Shikimate kinase is a bacterial enzyme that phosphorylates shikimate on the route to the aromatic amino acids. The target in these notes is the version from Hyphomicrobiales, and the chain shown may be one domain of the protein.

Target sequence: MTELIEPVSPTLTEQARAALGKRNLVLIGLMGAGKSAIGRLTAQALGVPFIDTDHEIERVSRMSISDLFAAYGEEEFRALETRVIKRLLKTGPRVVSTGGGAYINDRTRKHIKRGGLTLWLKADLDVLWDRVSKRDTRPLLKTENPRQTLENLMHARYPIYAEADLVVLSRDVRKEIVVEDVLAAIAGTIPEK

The site lies mostly on helices, with a short loop contributing Arg62 and Met63. It has two characters. One is strongly basic: Arg59, Arg62, Arg83, Lys86, Arg87 and Lys90 all carry positive charge, and Glu76 is the acidic exception. The other is greasy: Val60, Met63, Leu68, Leu80 and Val84 offer nonpolar surface, with the aromatic ring of Tyr72 nearby.

The binder is a minibinder of 63 residues that meets this site with two helices.

Starting binder sequence: SDYKRENKAYVKILKKKLKVNEDMIKYLEGKDDASSASKEERAALEFNRTAKQFYQNVIKEFQ

Predicted starting complex, target first:
């Protein structure tokens, strides 16, 4: 027993907060993985700000992501995305949710790896599909076989997301359980020297 | 640091694109009669005005 007069051990939340330190927690993964929902709840638990990078891009440009792609194309969107993400990651700590393609872009991935602790919020195809198909998401509805499109994205992107520092399974359980898994994953890391 | 240098380079590219939009707007607004403008010319004017605003917004954020 190491207790002096304070018998209360640090909670999982306190342990995760201490382990995170001044670093950002950066969530990566496909649409439907729950990055914003889990990220917001995790930030609330840790007592740090939450930022969704797609919302920040929309604030800066005054355009929706959809309109940006349609009007200016992917290359220009990715250039703006890289600038926004690098700026957000210069300071911390925050929980940062990223768009599904951000970590795929080589330059943006380098900034994310340097700017924070990365966590892949991984989900199986059935989980992703159930969430995406209920939301009437336009990108997937524009293809002949949207479930196959999602599966192709998984196969293409999961090897790259696997480079993340941490992985947590997003599954069909209460969000609080997934948040607890995120906190446990953070708490298991060694703080930066 | 590379961050400030990269922002300056990015903004420089955006200012060149902004200039193209401004020149196109001036050209299209300078035509004789708006009632004689084709549907394509009116669409081009709207597009260039929207693009001008977009580039101005982004430049402001990073300059």

In the starting model, binder helix 1 brings Tyr3, Glu6, Asn7, Tyr10 and Lys17 to the target. Helix 2 brings Ala51, Phe54, Asn57, Val58, Glu61 and Phe62. Everything below, structures and outcomes alike, was computed by models, and no experiment has yet tested any of it. Each step changed the current lead, which at first was the starting design.

### Step 1: A37L

Relative to the current lead, A37L was predicted to make the binder an essentially equivalent binder of the target. Binder residue 37 sits in a loop, away from the interface. Alanine had no steady contact with the target there, and neither did the larger leucine. A likely reason for the flat result is simply that the residue does not meet the target. The lead stayed as it was.

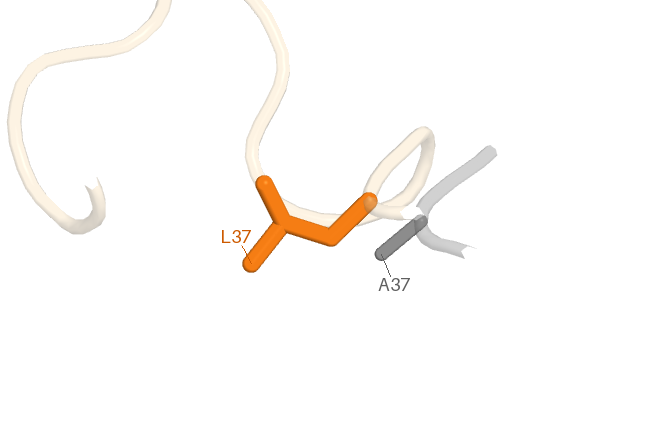
Close-up of A37L, with the old side chain in gray and the new one in orange; no target residue (blue) is close enough to be drawn. In every panel, a dashed line is a polar contact in that particular model; the text follows the consensus of the predictions, so the two can differ.

### Step 2: Y3L/Y10T

After Y3L/Y10T, the binder was predicted to hold on to the target far more loosely than the current lead did. Both residues are on binder helix 1. Tyr3 had rested against target Lys86, Arg87 and Lys90, and Tyr10 against target Ala79 and Arg83. With both changed, the model no longer placed the binder reliably. Each change swaps a large aromatic side chain for a smaller one without a ring, which probably costs contact surface. The pair cannot say which loss mattered more. Neither change was kept.

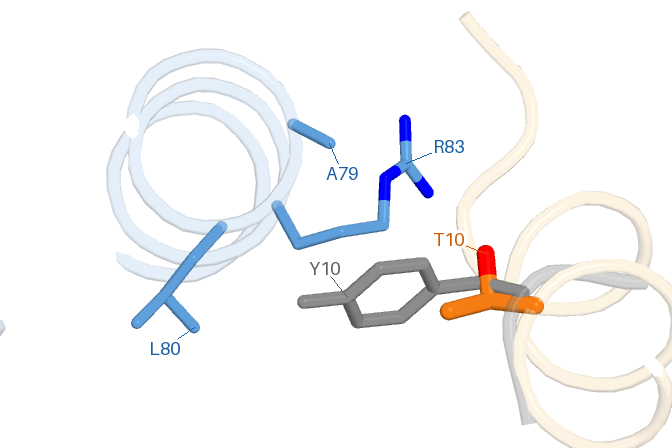
Close-up of Y10T, laid onto the earlier design's pose, with target residues Ala79, Leu80 and Arg83.

### Step 3: Y10S

Engagement of the target by the Y10S variant was predicted to wane severely. This step changed binder residue 10 alone. Tyrosine had covered target Ala79 and the side chain of target Arg83; with serine, no dependable binding pose emerged. Serine is small and polar, so it probably cannot replace the surface the ring supplied. The lead kept Tyr10.

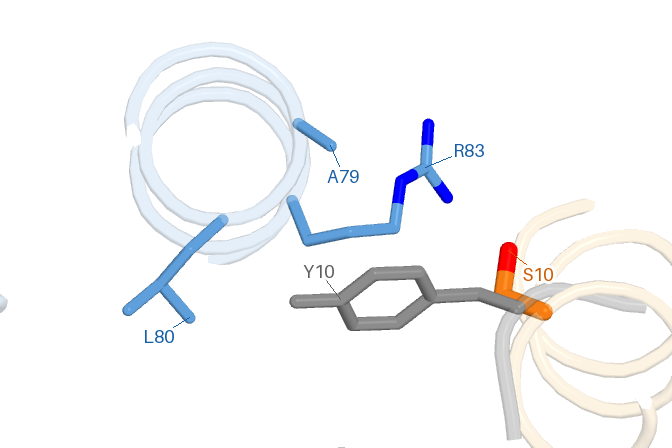
Close-up of Y10S, laid onto the earlier design's pose, with target residues Ala79, Leu80 and Arg83.

### Step 4: E6Y

Relative to the current lead, E6Y was predicted to make the binder a far poorer binder of the target. Glu6, on binder helix 1, had formed salt bridges with target Arg83 and Lys86. Tyrosine could not be placed with confidence. The plainest inference is one of charge: tyrosine is normally neutral, so it cannot form those salt bridges with the two basic residues. The change was dropped, and Glu6 remained.

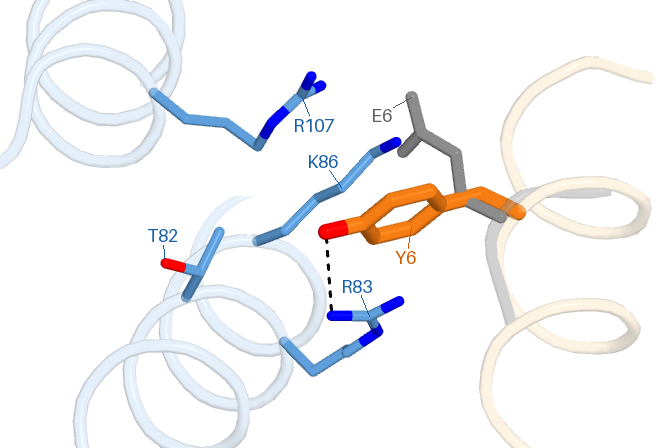
Close-up of E6Y, with target residues Thr82, Arg83, Lys86 and Arg107.

### Step 5: N57D

After N57D, the binder was predicted to hold on to the target more tightly than the current lead did. Residue 57 is on binder helix 2, beside target Arg62. Asparagine had only lain against that arginine; aspartate kept the contact and added a salt bridge. Opposite charges meeting is the likely source of the gain. There were shifts elsewhere too: binder Lys17 came to rest against target Glu76, while Glu6 lost its salt bridge with target Lys86 and Val58 its contact with target Leu80. N57D was carried forward in a new lead.

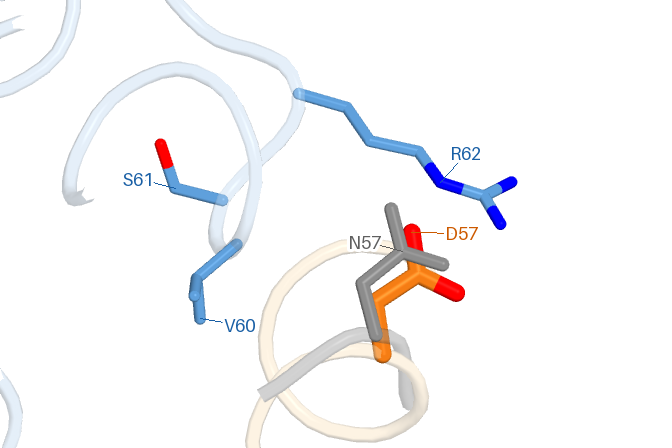
Close-up of N57D, with target residues Val60, Ser61 and Arg62.

### Step 6: Y3D

Engagement of the target by the Y3D variant was predicted to wane, a plain loss. Tyr3 had lain across target Lys86, Arg87 and Lys90. Aspartate has the opposite charge to all three, so the swap might look promising on paper, yet its position could not be modelled reliably. Perhaps the broad aromatic surface of tyrosine is worth more here than a short acidic group. The lead kept Tyr3.

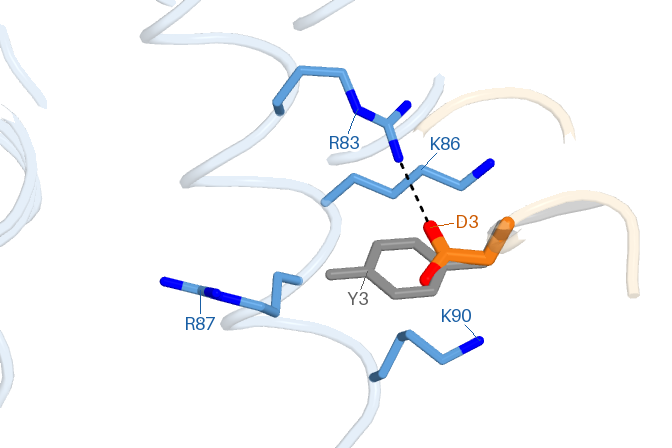
Close-up of Y3D, with target residues Arg83, Lys86, Arg87 and Lys90.

### Step 7: N7D

Relative to the current lead, N7D was predicted to make the binder a far poorer binder of the target. Asn7, on binder helix 1, had hydrogen-bonded to target Arg83. Aspartate is almost the same size and carries a charge that ought to suit an arginine, but the model gave it no trustworthy placement. The contacts do not explain why the loss was so large. The change was not kept, and Asn7 stayed.

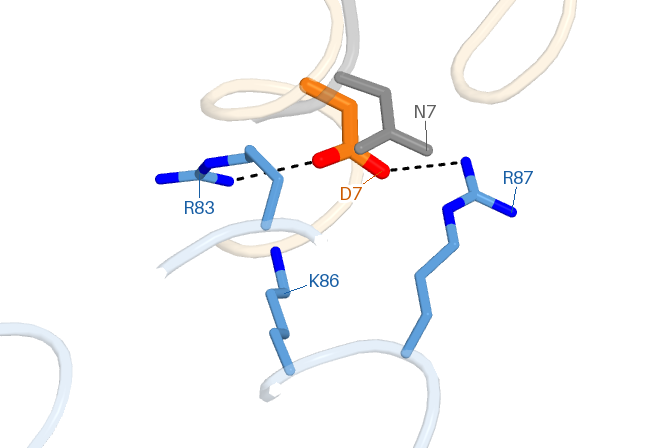
Close-up of N7D, with target residues Arg83, Lys86 and Arg87.

### Step 8: F54Q

After F54Q, the binder was predicted to hold on to the target far more loosely than the current lead did. Phe54, on binder helix 2, had nestled among target Ser61, Met63, Leu68 and Tyr72, a largely nonpolar patch. Glutamine left the model without a settled pose. A polar side chain is probably a poor substitute for an aromatic one against such a greasy surface. Phe54 was retained.

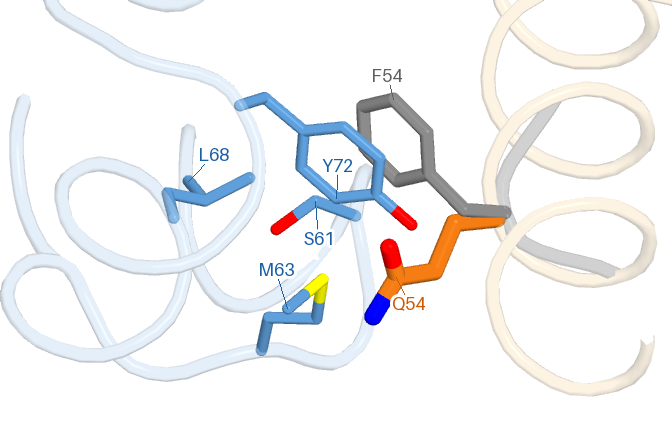
Close-up of F54Q, laid onto the earlier design's pose, with target residues Ser61, Met63, Leu68 and Tyr72.

### Step 9: F47H/Y55F

Engagement of the target by the F47H/Y55F variant was predicted to wane severely. Both residues are on binder helix 2. Phe47 had no steady contact with the target, whereas Tyr55 both hydrogen-bonded to target Glu76 and lay against it. Neither replacement was placed with confidence. Phenylalanine lacks tyrosine's hydroxyl, so losing the hydrogen bond to Glu76 may have contributed. Since the changes came together, the share due to F47H is unknown. The lead was left alone.

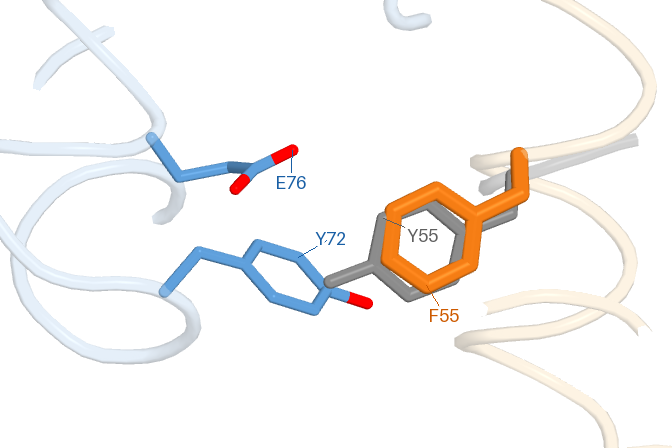
Close-up of Y55F, with target residues Tyr72 and Glu76.

### Step 10: A51V/F54W

Relative to the current lead, A51V/F54W was predicted to make the binder a far poorer binder of the target. Ala51 had made only slight contact with target Tyr72, while Phe54 filled the patch formed by target Ser61, Met63, Leu68 and Tyr72. The variant had no reliable pose. Both new side chains are bulkier than the old ones, so crowding is a reasonable suspicion, though the pair cannot show at which position. Neither change was adopted.

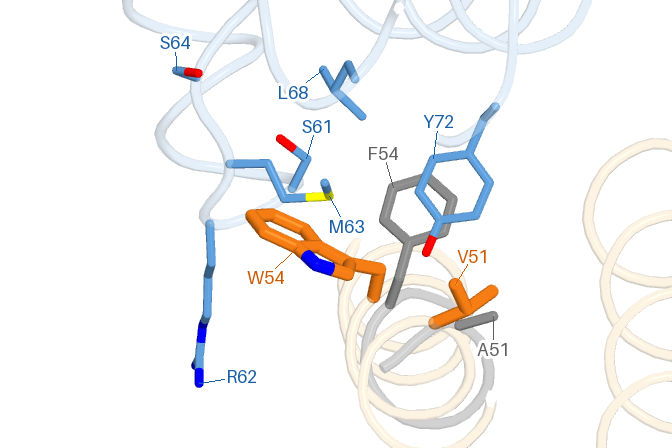
Close-up of A51V/F54W, laid onto the earlier design's pose, with target residues Ser61, Arg62, Met63, Ser64, Leu68 and Tyr72.

### Step 11: N7I/Y10F

After N7I/Y10F, the binder was predicted to hold on to the target far more loosely than the current lead did. Asn7 had hydrogen-bonded to target Arg83, and Tyr10 had rested against target Ala79 and Arg83. Neither new residue could be positioned dependably. Isoleucine cannot make a side-chain hydrogen bond, which may account for part of the loss. Y10F removes only a hydroxyl, and its own effect cannot be separated here. Both original residues stayed in the lead.

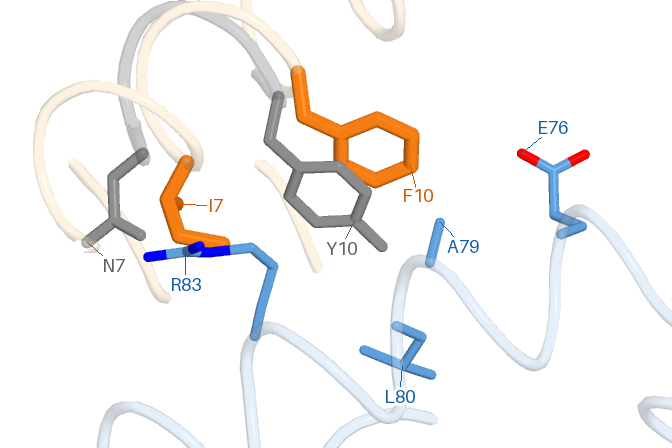
Close-up of N7I/Y10F, laid onto the earlier design's pose, with target residues Glu76, Ala79, Leu80 and Arg83.

### Step 12: T50S/D57Y

Engagement of the target by the T50S/D57Y variant was predicted to intensify greatly. On binder helix 2, residue 50 touched target Tyr72 only lightly, both before and after. At residue 57, tyrosine gave up aspartate's salt bridge with target Arg62 but still lay against that arginine. Binder Lys17 also lost its contact with target Glu76. If residue 57 drove the gain, a broad aromatic ring against Arg62 may have been worth more than the charge pairing, but T50S was not tested alone. Both changes entered the new lead.

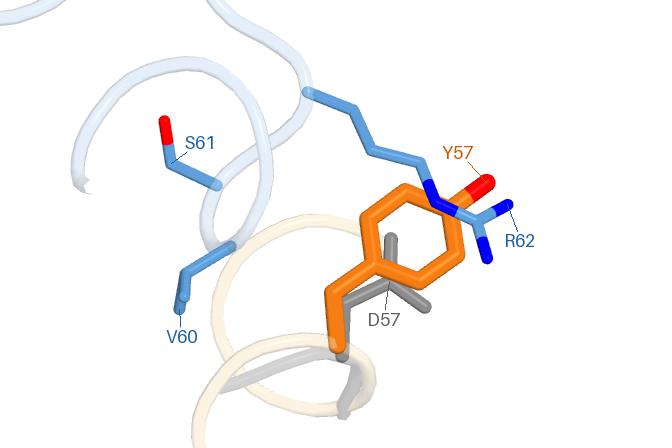
Close-up of D57Y, with target residues Val60, Ser61 and Arg62.

### Step 13: E61R

Relative to the current lead, E61R was predicted to make the binder a far poorer binder of the target. Glu61, on binder helix 2, had formed salt bridges with target Arg59 and Arg87 and lain against target Val60 and Arg87, while its backbone hydrogen-bonded to Arg87. Target Glu56, a like charge, was also close by. With arginine, the pose was no longer dependable. Placing a positive charge beside two target arginines probably creates repulsion where there had been attraction. Glu61 stayed.

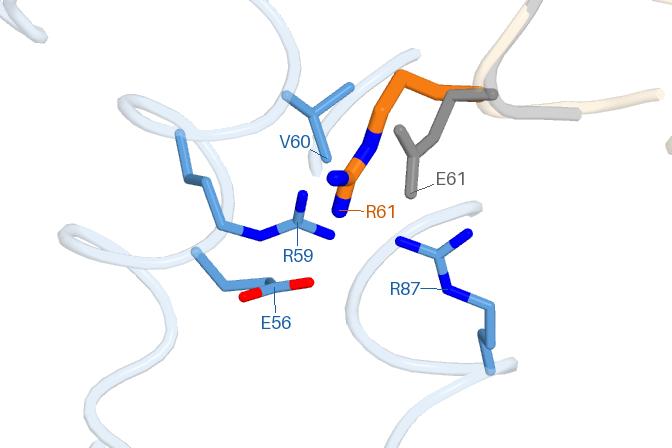
Close-up of E61R, laid onto the earlier design's pose, with target residues Glu56, Arg59, Val60 and Arg87.

### Step 14: F62I

After F62I, the binder was predicted to hold on to the target far more loosely than the current lead did. Phe62, on binder helix 2, had spread over target Leu80, Arg83, Val84 and Arg87. Isoleucine is also nonpolar, yet no convincing pose was found for it. Greasiness alone therefore seems not to be enough; the size or aromatic character of phenylalanine probably matters too. The lead kept Phe62.

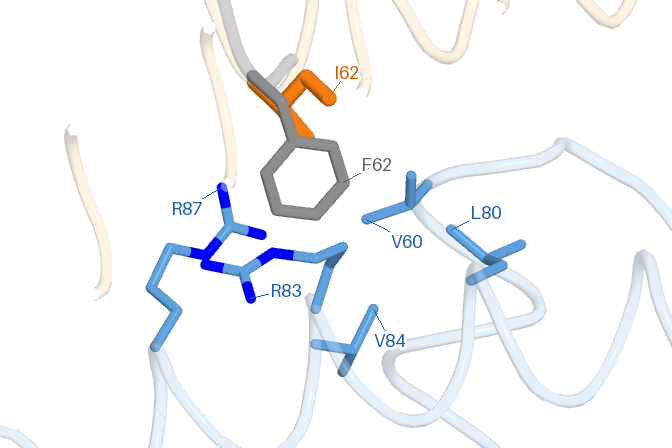
Close-up of F62I, laid onto the earlier design's pose, with target residues Val60, Leu80, Arg83, Val84 and Arg87.

### Step 15: A51L

Engagement of the target by the A51L variant was predicted to wane severely. This time the pose was clear. Leucine still lay against target Tyr72, and its backbone gained a hydrogen bond to that residue. Binder Ser50 also hydrogen-bonded to Tyr72, and Phe54 exchanged target Met63 for target Leu80. Counted this way, the contacts look no poorer, so they do not explain the large loss. The change was set aside, and Ala51 remained.

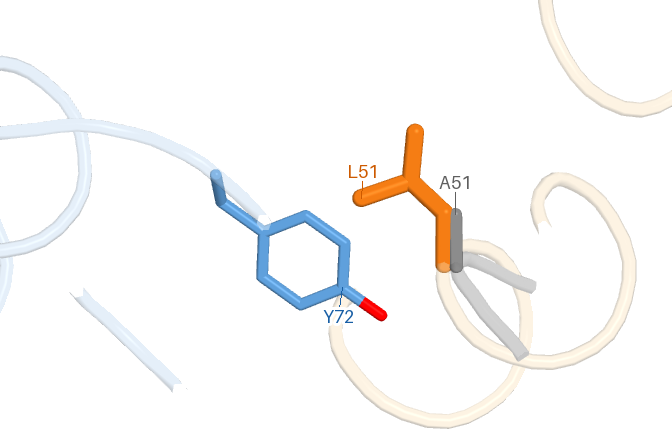
Close-up of A51L, with target residue Tyr72.

### Step 16: Y55R

Relative to the current lead, Y55R was predicted to make the binder a better binder of the target. Tyr55 had hydrogen-bonded to target Glu76 and rested against it. Arginine formed a salt bridge with Glu76 instead and lay against target Tyr72. Pairing a positive charge with the site's acidic residue is the likely benefit. Nearby, binder Tyr10 gained contact with target Leu80 while Phe62 lost it. Y55R became part of the new lead.

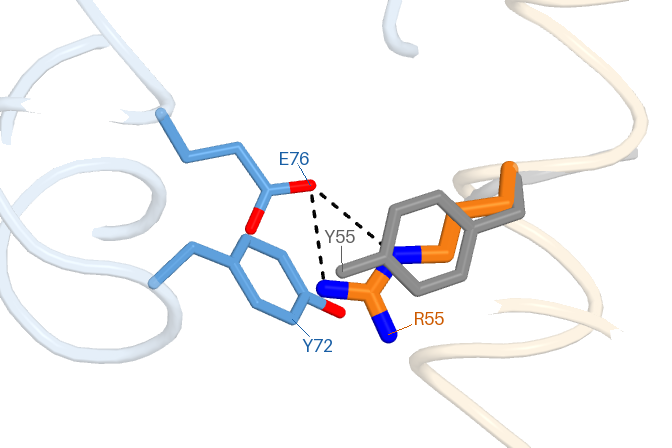
Close-up of Y55R, with target residues Tyr72 and Glu76.

### Step 17: N7F/S50R

After N7F/S50R, the binder was predicted to hold on to the target far more loosely than the current lead did. Asn7 had hydrogen-bonded to target Arg83, and Ser50 had only grazed target Tyr72. Neither new side chain was placed reliably. Phenylalanine cannot supply a side-chain hydrogen bond to Arg83, a plausible part of the loss, but the effect of S50R remains unresolved. The lead did not change.

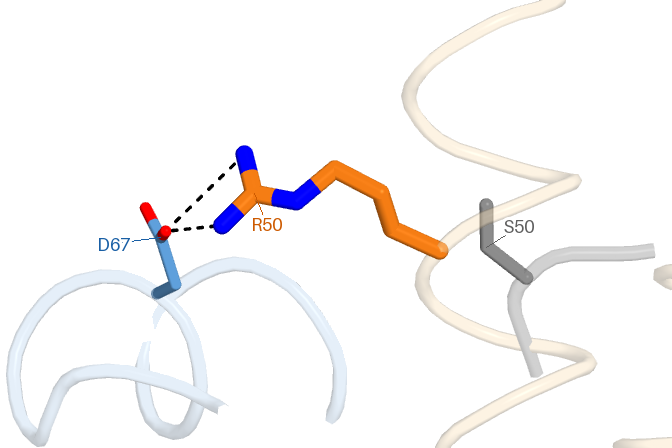
Close-up of S50R, with target residue Asp67.

### What this target wants from a binder

The best design overall was the lead from step 16, which carries T50S, Y55R and N57Y relative to the start. It was predicted to bind far better than the starting design.

Final binder sequence: SDYKRENKAYVKILKKKLKVNEDMIKYLEGKDDASSASKEERAALEFNRSAKQFRQYVIKEFQ

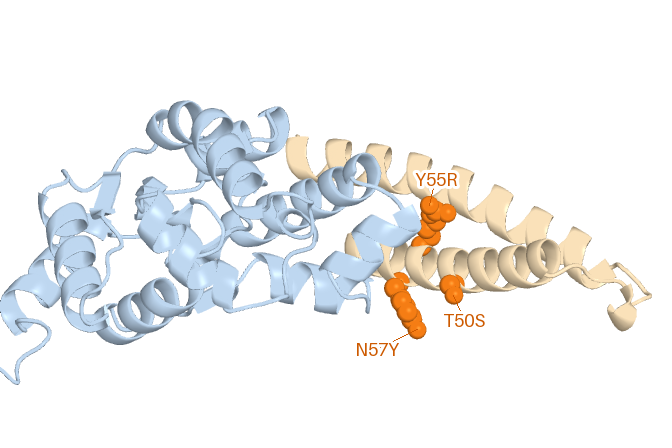
The whole final complex, with the target in pale blue, the binder in pale orange, and the side chains that differ from the start as orange spheres.

The predictions favor answering each part of the site in kind. Against the basic surface, they favor acids at binder positions 6 and 61, where Glu6 pairs with target Arg83 and Glu61 with target Arg59 and Arg87. Against target Glu76, they favor a positive charge at position 55.

Acids are not a cure-all near basic residues, however. Aspartate was predicted to do worse than tyrosine at position 3 and far worse than asparagine at position 7. Position 7 is best left as asparagine, since every replacement tried there fared far worse, although only aspartate was tested alone.

Large aromatic side chains are favored at positions 3, 10, 54 and 62. Small or polar replacements are best avoided at 10 and 54, as is isoleucine at 62. Whether phenylalanine would serve at 10, or tryptophan at 54, is open, because each was tried only alongside another change. At position 57, aspartate improved on asparagine, and tyrosine arrived with a further large gain, shared with T50S.

Position 51 favors small alanine: leucine was predicted to be far worse, and valine failed in company with F54W. Position 37, away from the interface, tolerated a change without visible effect and offers little to work with.